User: This site poses a mixed chemical problem: a helical surface where aromatic and greasy side chains sit among lysines and acids, beside a strand whose backbone can still pair with a partner. A binder must bury the greasy parts, match the charges and satisfy the strand. The target is a HPF/RaiA family ribosome-associated protein from Mycoplasmoides, and the binder is a nanobody. I'd like to go through a series of mutations in turn, each made on the running best.
Target sequence: MTNLNLQIRWKNMDKDVLAEEYFYNKITKLLDFNFVNVDEKFKAEITYYAKSNKYKSSLSFAIKGRPDVHAKSNEYSNLQHSINELVEKTLDQLRRIKTQFKNN
Starting nanobody: DVQLVESGGGLVQPGGSLRLSCAYSGSIDSIIAMDWYRQAPGKERELVAGIYVWGSINADSTNYADSVKGRFTISRDSAKNTVYLQMNSLKPEDTAVYYCNAYRLIGGRIYRYWGQGTQVTVSS

Modelled complex:
């Protein structure tokens, strides 16, 4: 049974239930990469910046036989945009890693 | 847990159509998304189409691989607990075993479930 254990830390803000739902839906695609280490927790952080009224998100997790993957979004006034960019950047990194395994 | 049963595969000529069905049962209240994947001989399993089931904003939103856009349509009938893949204008490169997949969210964990697959063969 394959599962993905995600921990989300909410910094300088309360938990946003809709953003949490969106994040879980978007992150399912990480399970397409068999070198992602699902035995370790996926750690996310969503940060609110009151001065700019913007959000930033980050994600880190382990992969088999390599250093952990780290990704972060730019700052956005729309939290779902931050999460979407984060997930796309993460998938781009994973695709590049997958190509490296194939070329070896 | 969740059981997924695909049906509707078969042999079809190029340019033809098929509709695949994925019936889901069991602990279905926690399903957040369902996808169709396919795997051709000697190739990796690849995403074909997806539909979100859960989320006040994202429910029933769909997405498609570039290779099938405009030809394939994913849909859901919640009354029948079934997800469909309508495949039109089929090409020989669409030949594959098609798998239904579902994701459940339970206590911060995303669980993935697969069906047994249904063969689609497009032969000239």
């Amino acid at each position: 049974m394959t599962n993905l254990n995600l921990q989300i830390r909410w910094k300088n803000m309360d938990k946003d239930v809709l953003a949490e739902e969106y994040f879980y839906n978007k992150i399912t695609k990480l399970l397409d990469f068999n070198f992602v280490n699902v035995d370790e927790k996926f750690k996310a952080e969503i940060t609110y910046y009151a001065k700019s009224n913007k959000y930033k998100s980050s994600l880190s997790f382990a992969i088999k036989g390599r250093p952990d993957v780290h990704a972060k979004s730019n700052e956005y006034s729309n939290l779902q945009h931050s999460i979407n960019e984060l997930v796309e950047k993460t998938l781009d990194q994973l695709r590049r890693i997958k190509t490296q395994f194939k070329n070896n | 847990d969740v059981q997924l049963v695909e049906s509707g595969g078969g042999l079809v000529q190029p340019g033809g159509s098929l509709r695949l069905s994925c019936a889901y049962s069991g602990s279905i209240d926690s399903i957040i998304a369902m996808d169709w994947y396919r795997q051709a001989p000697g190739k990796e399993r690849e995403l074909v189409a997806g539909i979100y089931v859960w989320g006040s904003i994202n429910a029933d939103s769909t997405n498609y691989a570039d290779s099938v856009k405009g030809r394939f349509t994913i849909s859901r009938d919640s009354a029948k607990n079934t997800v469909y893949l309508q495949m039109n204008s089929l090409k020989p490169e669409d030949t594959a075993v098609y798998y239904c997949n579902a994701y459940r969210l339970i206590g911060g964990r995303i669980y993935r479930y697969w069906g047994q697959g249904t063969q689609v063969t497009v032969s000239s």

Model: Structures and outcomes here are all computed, not measured; a structure prediction model expects these effects, and real binding may differ. Numbering simply runs along each chain. In the starting model, the binder's third loop (CDR3) pairs its backbone with the target's Thr2, Leu4 and Leu6, while CDR1, CDR2 and some framework residues cover the helices.

User: The first trial is Asp35Val, in CDR1. Does it weaken or strengthen the binder's predicted grip on the target?

Model: It weakens it greatly, by prediction, so the start remains the running best. Asp35 forms a salt bridge with the target's Lys29. With Val35 the model finds no placement it trusts, so new contacts can't be read. A likely reason is that valine has no charge to offer the lysine.

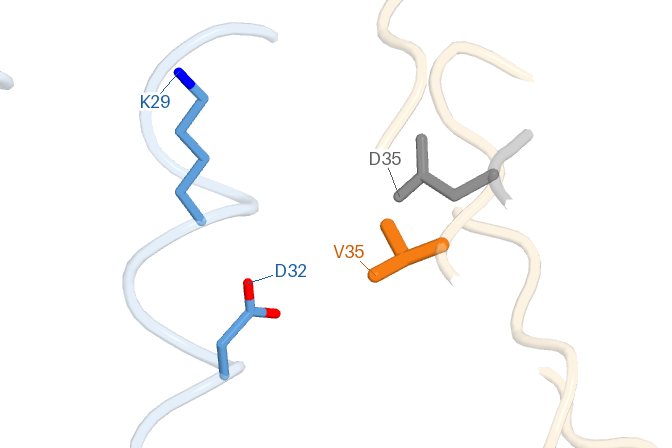
Asp35Val, with the old side chain in gray, the new one in orange and the target's Lys29 and Asp32 in blue. These views use one predicted model apiece and draw its polar contacts as dashes; some don't hold up in repeat predictions, and the text doesn't count them.

User: How would Ala33Asn, also in CDR1, change the binder's engagement with the target?

Model: It is predicted to strengthen engagement, and Asn33 is carried forward. Ala33 has no steady contact with the target. Asn33 packs against the target's Asn25 and its side chain hydrogen-bonds to that residue's backbone. Presumably the polar amide gives this spot a partner that alanine's methyl group cannot.

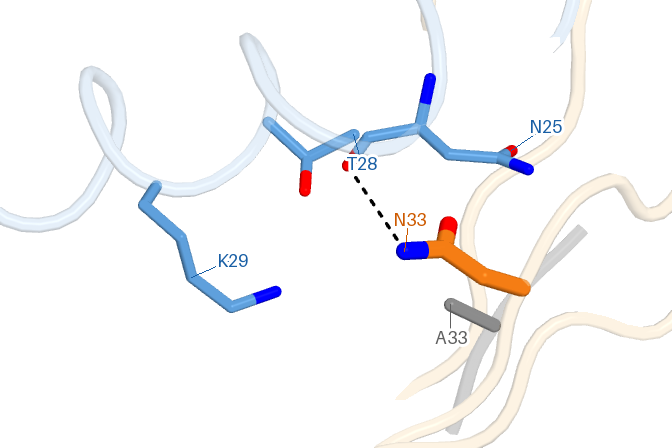
Ala33Asn beside the target's Asn25, Thr28 and Lys29.

User: Next come two CDR3 mutations together, Tyr103Ile and Leu105Phe. Would the pair be a step backward?

Model: Yes, predicted binding worsens greatly, and the running best stands. In it, Tyr103 lies against the target's Thr28 and Leu31, and Leu105 against Tyr24. The variant has no reliable modelled pose, so its contacts are unknown. Losing the broad aromatic ring at 103 may matter, but the trial cannot separate the two changes.

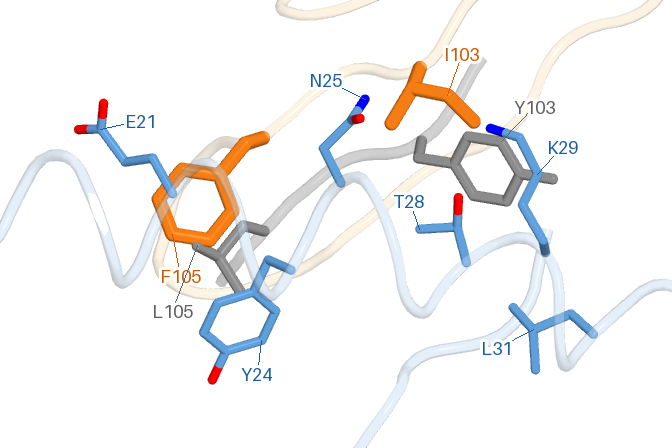
Tyr103Ile and Leu105Phe, with the target's Glu21, Tyr24, Asn25, Thr28, Lys29 and Leu31.

User: Is it true that Asp35Tyr in CDR1 with Ile57Leu in CDR2 would leave binding unaffected?

Model: No, predicted binding drops by a large margin, and the running best is unchanged. Asp35 holds the salt bridge to the target's Lys29, and Ile57 packs on its Leu18. Again the model commits to no pose. Tyrosine, like valine, lacks the negative charge at 35, which probably hurts; what Leu57 adds to the loss is unclear.

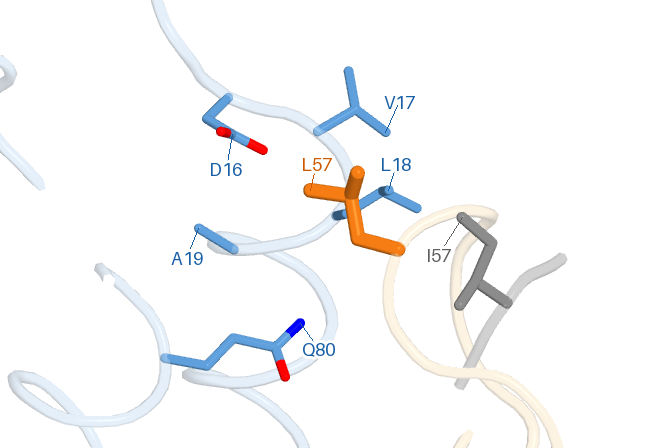
Ile57Leu laid onto the earlier design's pose, near the target's Asp16, Val17, Leu18, Ala19 and Gln80.

User: Does Tyr103Ser with Tyr113Leu, both in CDR3, weaken or strengthen the predicted grip?

Model: It weakens it greatly in the model, so neither mutation is kept. Ser103 still touches the target's Thr28 but loses Leu31, and Leu113 loses the contact Tyr113 makes with Met1. Asn33's hydrogen bond to the backbone of Asn25 goes too. Both new side chains are smaller than tyrosine, which would plausibly leave less surface covered, though the shares of blame are unknown.

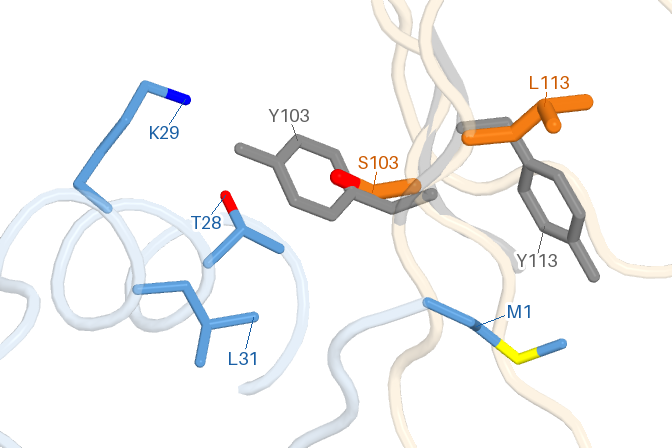
Tyr103Ser and Tyr113Leu, with the target's Met1, Thr28, Lys29 and Leu31.

User: How would Gly55Asn in CDR2 and Leu105Phe in CDR3 change engagement?

Model: Together they are predicted to weaken it greatly, and the running best stays. Position 55 only grazes the target's Glu21 before and after, and Phe105 still packs on Tyr24 as Leu105 does. Binder residue Ile110 gains a contact with Ile27, while Asn33 loses its hydrogen bond to Asn25. These contacts don't account for so large a drop, and the pair leaves the culprit open.

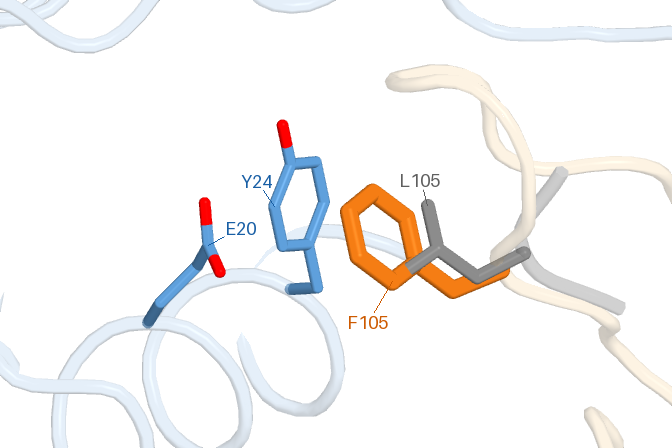
Leu105Phe near the target's Glu20 and Tyr24.

User: Would Ile32Ser, in CDR1, be a step backward?

Model: Yes, predicted binding worsens, though less severely than in the previous trial, and Ile32 is retained. Ile32 packs on the target's Tyr24; Ser32 has no steady contact. Neighbouring Asn33 also loses its hold on Asn25, despite new contacts from Ile110 to Leu4 and Ile27. Serine is probably too small and polar to cover the tyrosine ring.

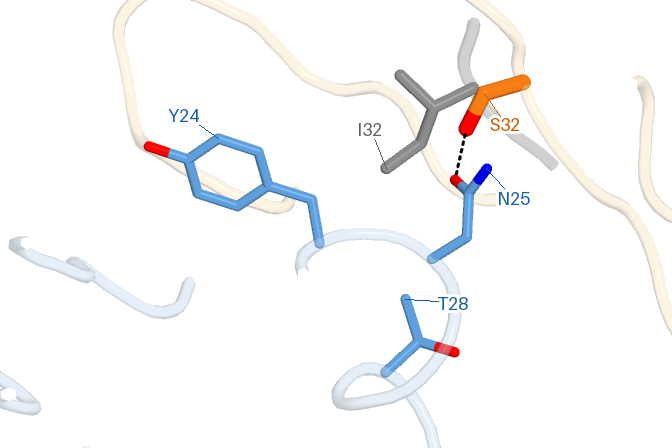
Ile32Ser, with the target's Tyr24, Asn25 and Thr28.

User: Is it true that Tyr103Val and Ile110Ser, both in CDR3, would leave binding unaffected?

Model: No, it would drop far, according to the model, and both original residues stay. Tyr103 covers the target's Thr28 and Leu31; Ile110 packs on Tyr24 and Thr28 while its backbone pairs with Leu4. The variant's pose is too uncertain to read. Both mutations trim bulk from the contact surface, a plausible cause, but their effects can't be told apart.

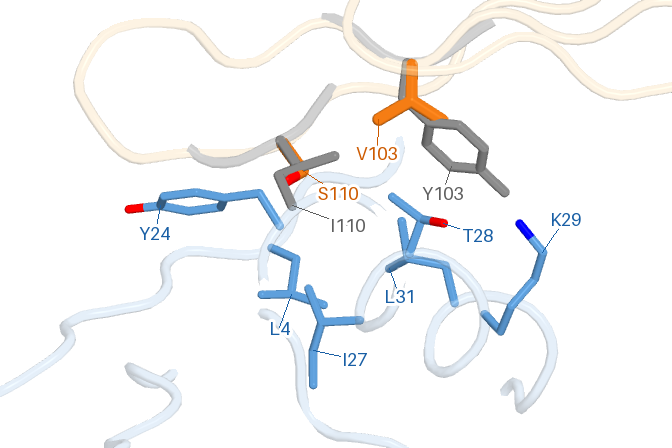
Tyr103Val and Ile110Ser laid onto the earlier design's pose, with the target's Leu4, Tyr24, Ile27, Thr28, Lys29 and Leu31.

User: Now Tyr103Leu alone. Does it weaken or strengthen the predicted grip?

Model: It weakens it greatly, so Tyr103 remains in the running best. This trial isolates the position: even a sizeable greasy side chain fails to replace the tyrosine that lies on the target's Thr28 and Leu31. No dependable pose emerges for Leu103. The inference is that this spot needs the aromatic ring, not just greasiness.

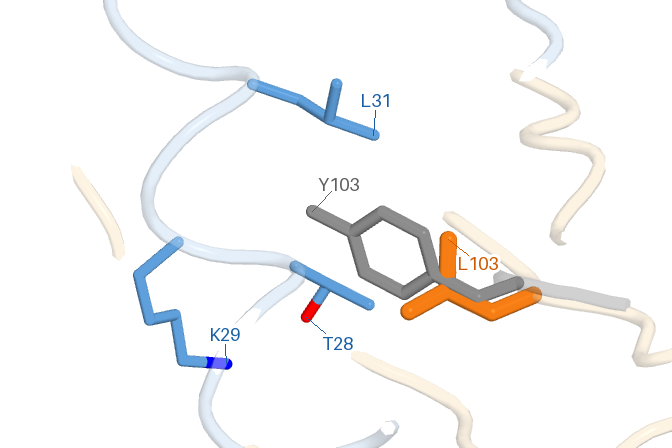
Tyr103Leu, with the target's Thr28, Lys29 and Leu31.

User: How would Trp54Leu in CDR2 with Gly108Asn in CDR3 change engagement?

Model: The pair is predicted to strengthen it, and both mutations join the running best. Trp54 packs on the target's Glu21 and Tyr24; in this model Leu54 instead shows a backbone hydrogen bond to Asn25. Position 108 keeps its backbone pairing with Leu6. The contacts don't explain the gain, and it can't be assigned to either mutation.

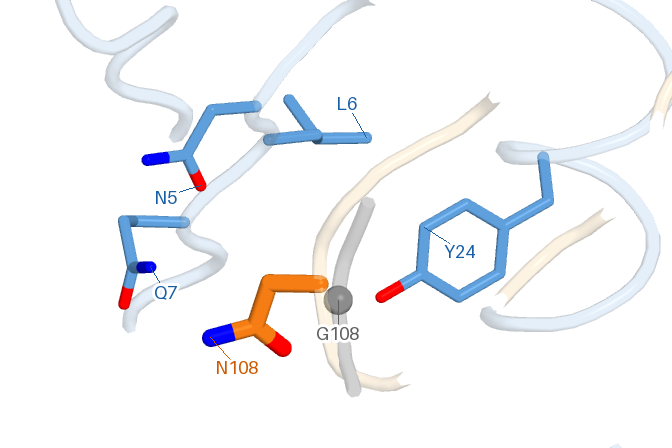
Gly108Asn beside the target's Asn5, Leu6, Gln7 and Tyr24.

User: Would Gly107Ala, in CDR3, be a step backward from there?

Model: No, more like standing still: predicted binding is about the same, and Gly107 is kept. Either residue only brushes the target's Tyr24. Ser56's backbone hydrogen bond to Glu21 disappears without a visible cost. One added methyl group at the edge of the contact probably has little to gain or disturb.

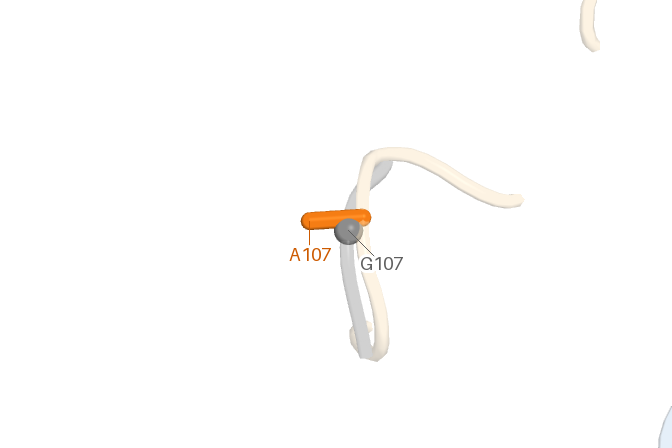
Gly107Ala, with no target residue close enough to be drawn.

User: Is it true that Ile32Asp in CDR1 and Ile110Thr in CDR3 would leave binding unaffected?

Model: No, a large drop is predicted, and the running best holds. Both isoleucines pack on the target's Tyr24, and Ile110 also reaches Thr28. The variant yields no trustworthy pose. Putting a charge and a polar group where greasy side chains cover a tyrosine is a likely reason, though the two changes aren't separated.

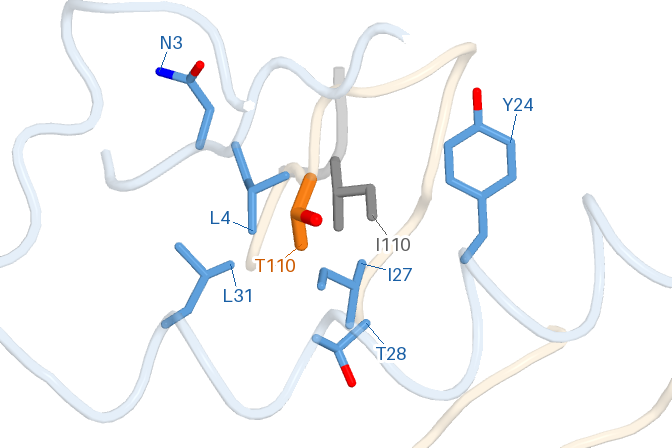
Ile110Thr laid onto the earlier design's pose, with the target's Asn3, Leu4, Tyr24, Ile27, Thr28 and Leu31.

User: Does Ile32Phe, with Asn108 returned to glycine, weaken or strengthen the predicted grip?

Model: Neither; the modelled grip is essentially unchanged, and the running best keeps Ile32 and Asn108. Phe32 packs on the target's Tyr24, Asn25 and Thr28, but Asn33 loses its hydrogen bonds to Asn25 and Thr28. Gly108 retains the backbone pairing with Leu6. Perhaps the larger ring's contacts offset those losses, although opposing effects of the two mutations could also cancel.

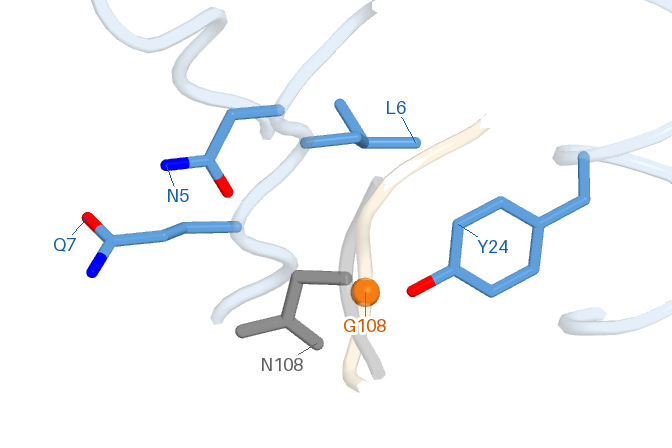
Asn108Gly beside the target's Asn5, Leu6, Gln7 and Tyr24.

User: How would Ile57Arg in CDR2 and Arg109Val in CDR3 change engagement?

Model: Together they are predicted to strengthen it, and both are carried forward. Arg57 still packs on the target's Leu18. Arg109 hydrogen-bonds to Asn3 and packs on Asn5; Val109 gives up that bond but packs on both. Binder residue Asn58 gains packing on Tyr22, while Leu54 and Ser56 lose backbone hydrogen bonds. Valine may suit this strand by resting compactly on it, but the gain belongs to the pair.

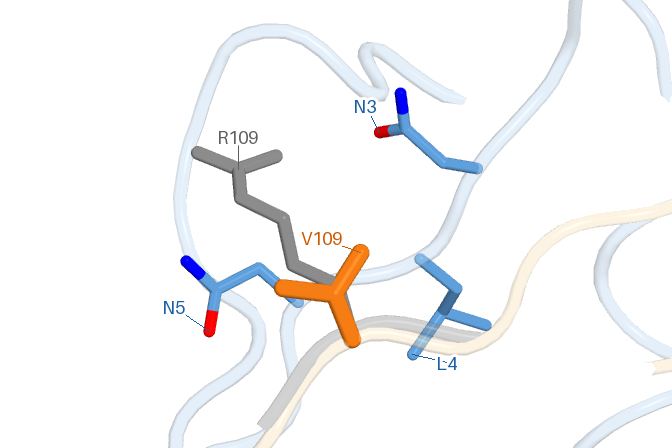
Arg109Val beside the target's Asn3, Leu4 and Asn5.

User: Would Asn58Gly, in CDR2, be a step backward?

Model: Yes, predicted binding worsens, and Asn58 stays. Asn58 packs on the target's Tyr22 and its side chain hydrogen-bonds to Asn25; Gly58 has no steady contact. Asn33 loses a hydrogen bond to Asn25 as well. The simplest inference is that glycine has no side chain with which to do asparagine's work.

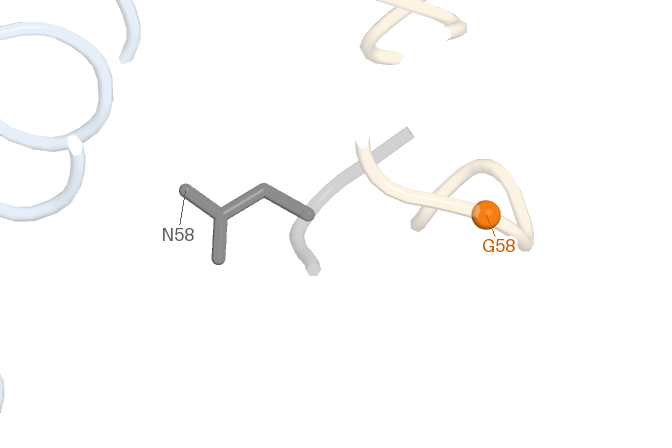
Asn58Gly, with the old binder laid onto the new pose and no target residue close enough to be drawn.

User: Is it true that Ile110Val, in CDR3, would leave binding unaffected?

Model: No, it would drop far in the prediction, so Ile110 remains. Val110 keeps its backbone pairing with the target's Leu4 and its packing on Tyr24, but loses Thr28. Valine is one carbon shorter, which may leave a gap there. That is a small change for so large a loss, and the contacts explain it only in part.

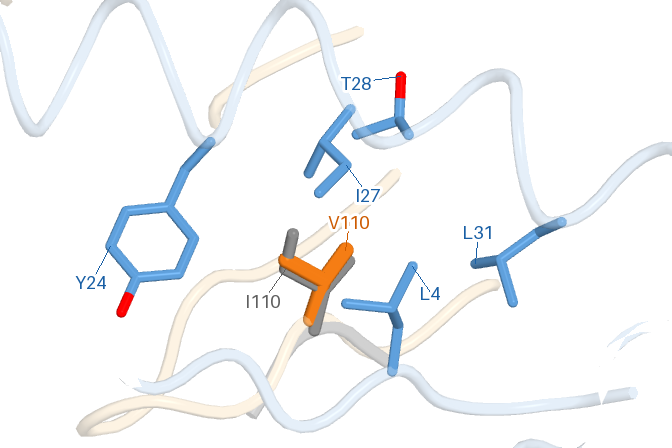
Ile110Val, with the target's Leu4, Tyr24, Ile27, Thr28 and Leu31.

User: Does Asn33Ser, in CDR1, weaken or strengthen the predicted grip?

Model: It weakens it greatly, and Asn33 stays. Asn33 packs on the target's Asn25 and hydrogen-bonds to it and to Thr28; Ser33 merely skims Asn25. Arg57 and Asn58 also lose their packing on Leu18 and Tyr22. Serine is polar too, but probably too short to make the same contacts.

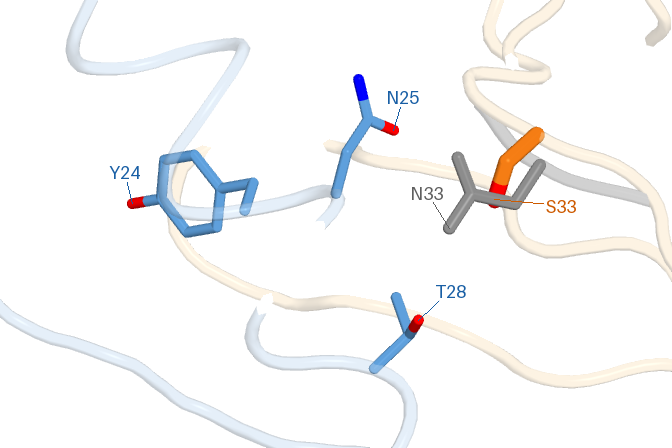
Asn33Ser, with the target's Tyr24, Asn25 and Thr28.

User: Which design is best overall, then, and what does this target want from a binder?

Model: The best is the design carrying Ala33Asn, Trp54Leu, Gly108Asn, Ile57Arg and Arg109Val, predicted to be far better than the start.
Final nanobody: DVQLVESGGGLVQPGGSLRLSCAYSGSIDSIINMDWYRQAPGKERELVAGIYVLGSRNADSTNYADSVKGRFTISRDSAKNTVYLQMNSLKPEDTAVYYCNAYRLIGNVIYRYWGQGTQVTVSS

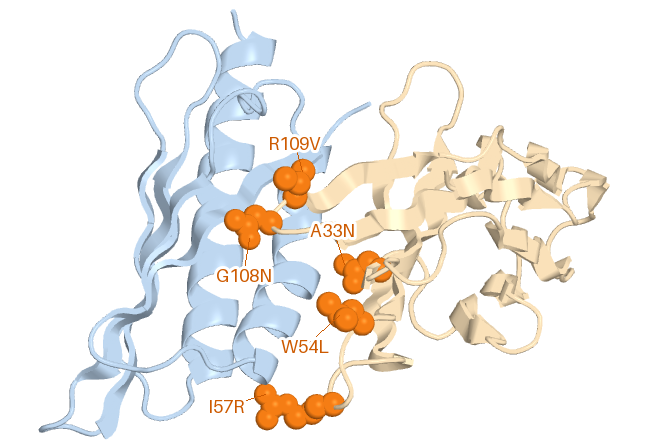
The whole final complex, target in pale blue and binder in pale orange, with the side chains that differ from the start as orange spheres.

The predictions favor a binder that covers the target's Tyr24, Thr28 and Leu31 with well-fitted bulk. Position 103 wants tyrosine: leucine alone fails badly, and isoleucine, valine and serine fail in pairs. Position 110 wants isoleucine, since even valine costs a lot. Position 32 wants a greasy side chain; serine is worse, aspartate fails in a pair, and phenylalanine is tolerated alongside Gly108.

Around the target's Asn25, the predictions favor asparagine at 33, over both alanine and serine, and at 58, over glycine. Position 35 appears to need aspartate's negative charge for Lys29: valine fails alone, and tyrosine fails in a pair.

Other lessons are less certain. Leu54 with Asn108, and Arg57 with Val109, help as pairs, so no single member earns the credit. Leu105 looks worth keeping, but phenylalanine there was only modelled alongside other changes, as was leucine in place of Tyr113. Position 107 tolerates alanine. Arg112 and Glu44, untested here, form modelled salt bridges with the target's Asp32 and with Lys98 and Lys102, so keeping them seems prudent.

Above all, the predictions advise against shrinking the side chains at 103 and 110, removing the charge at 35, or giving up the asparagines at 33 and 58.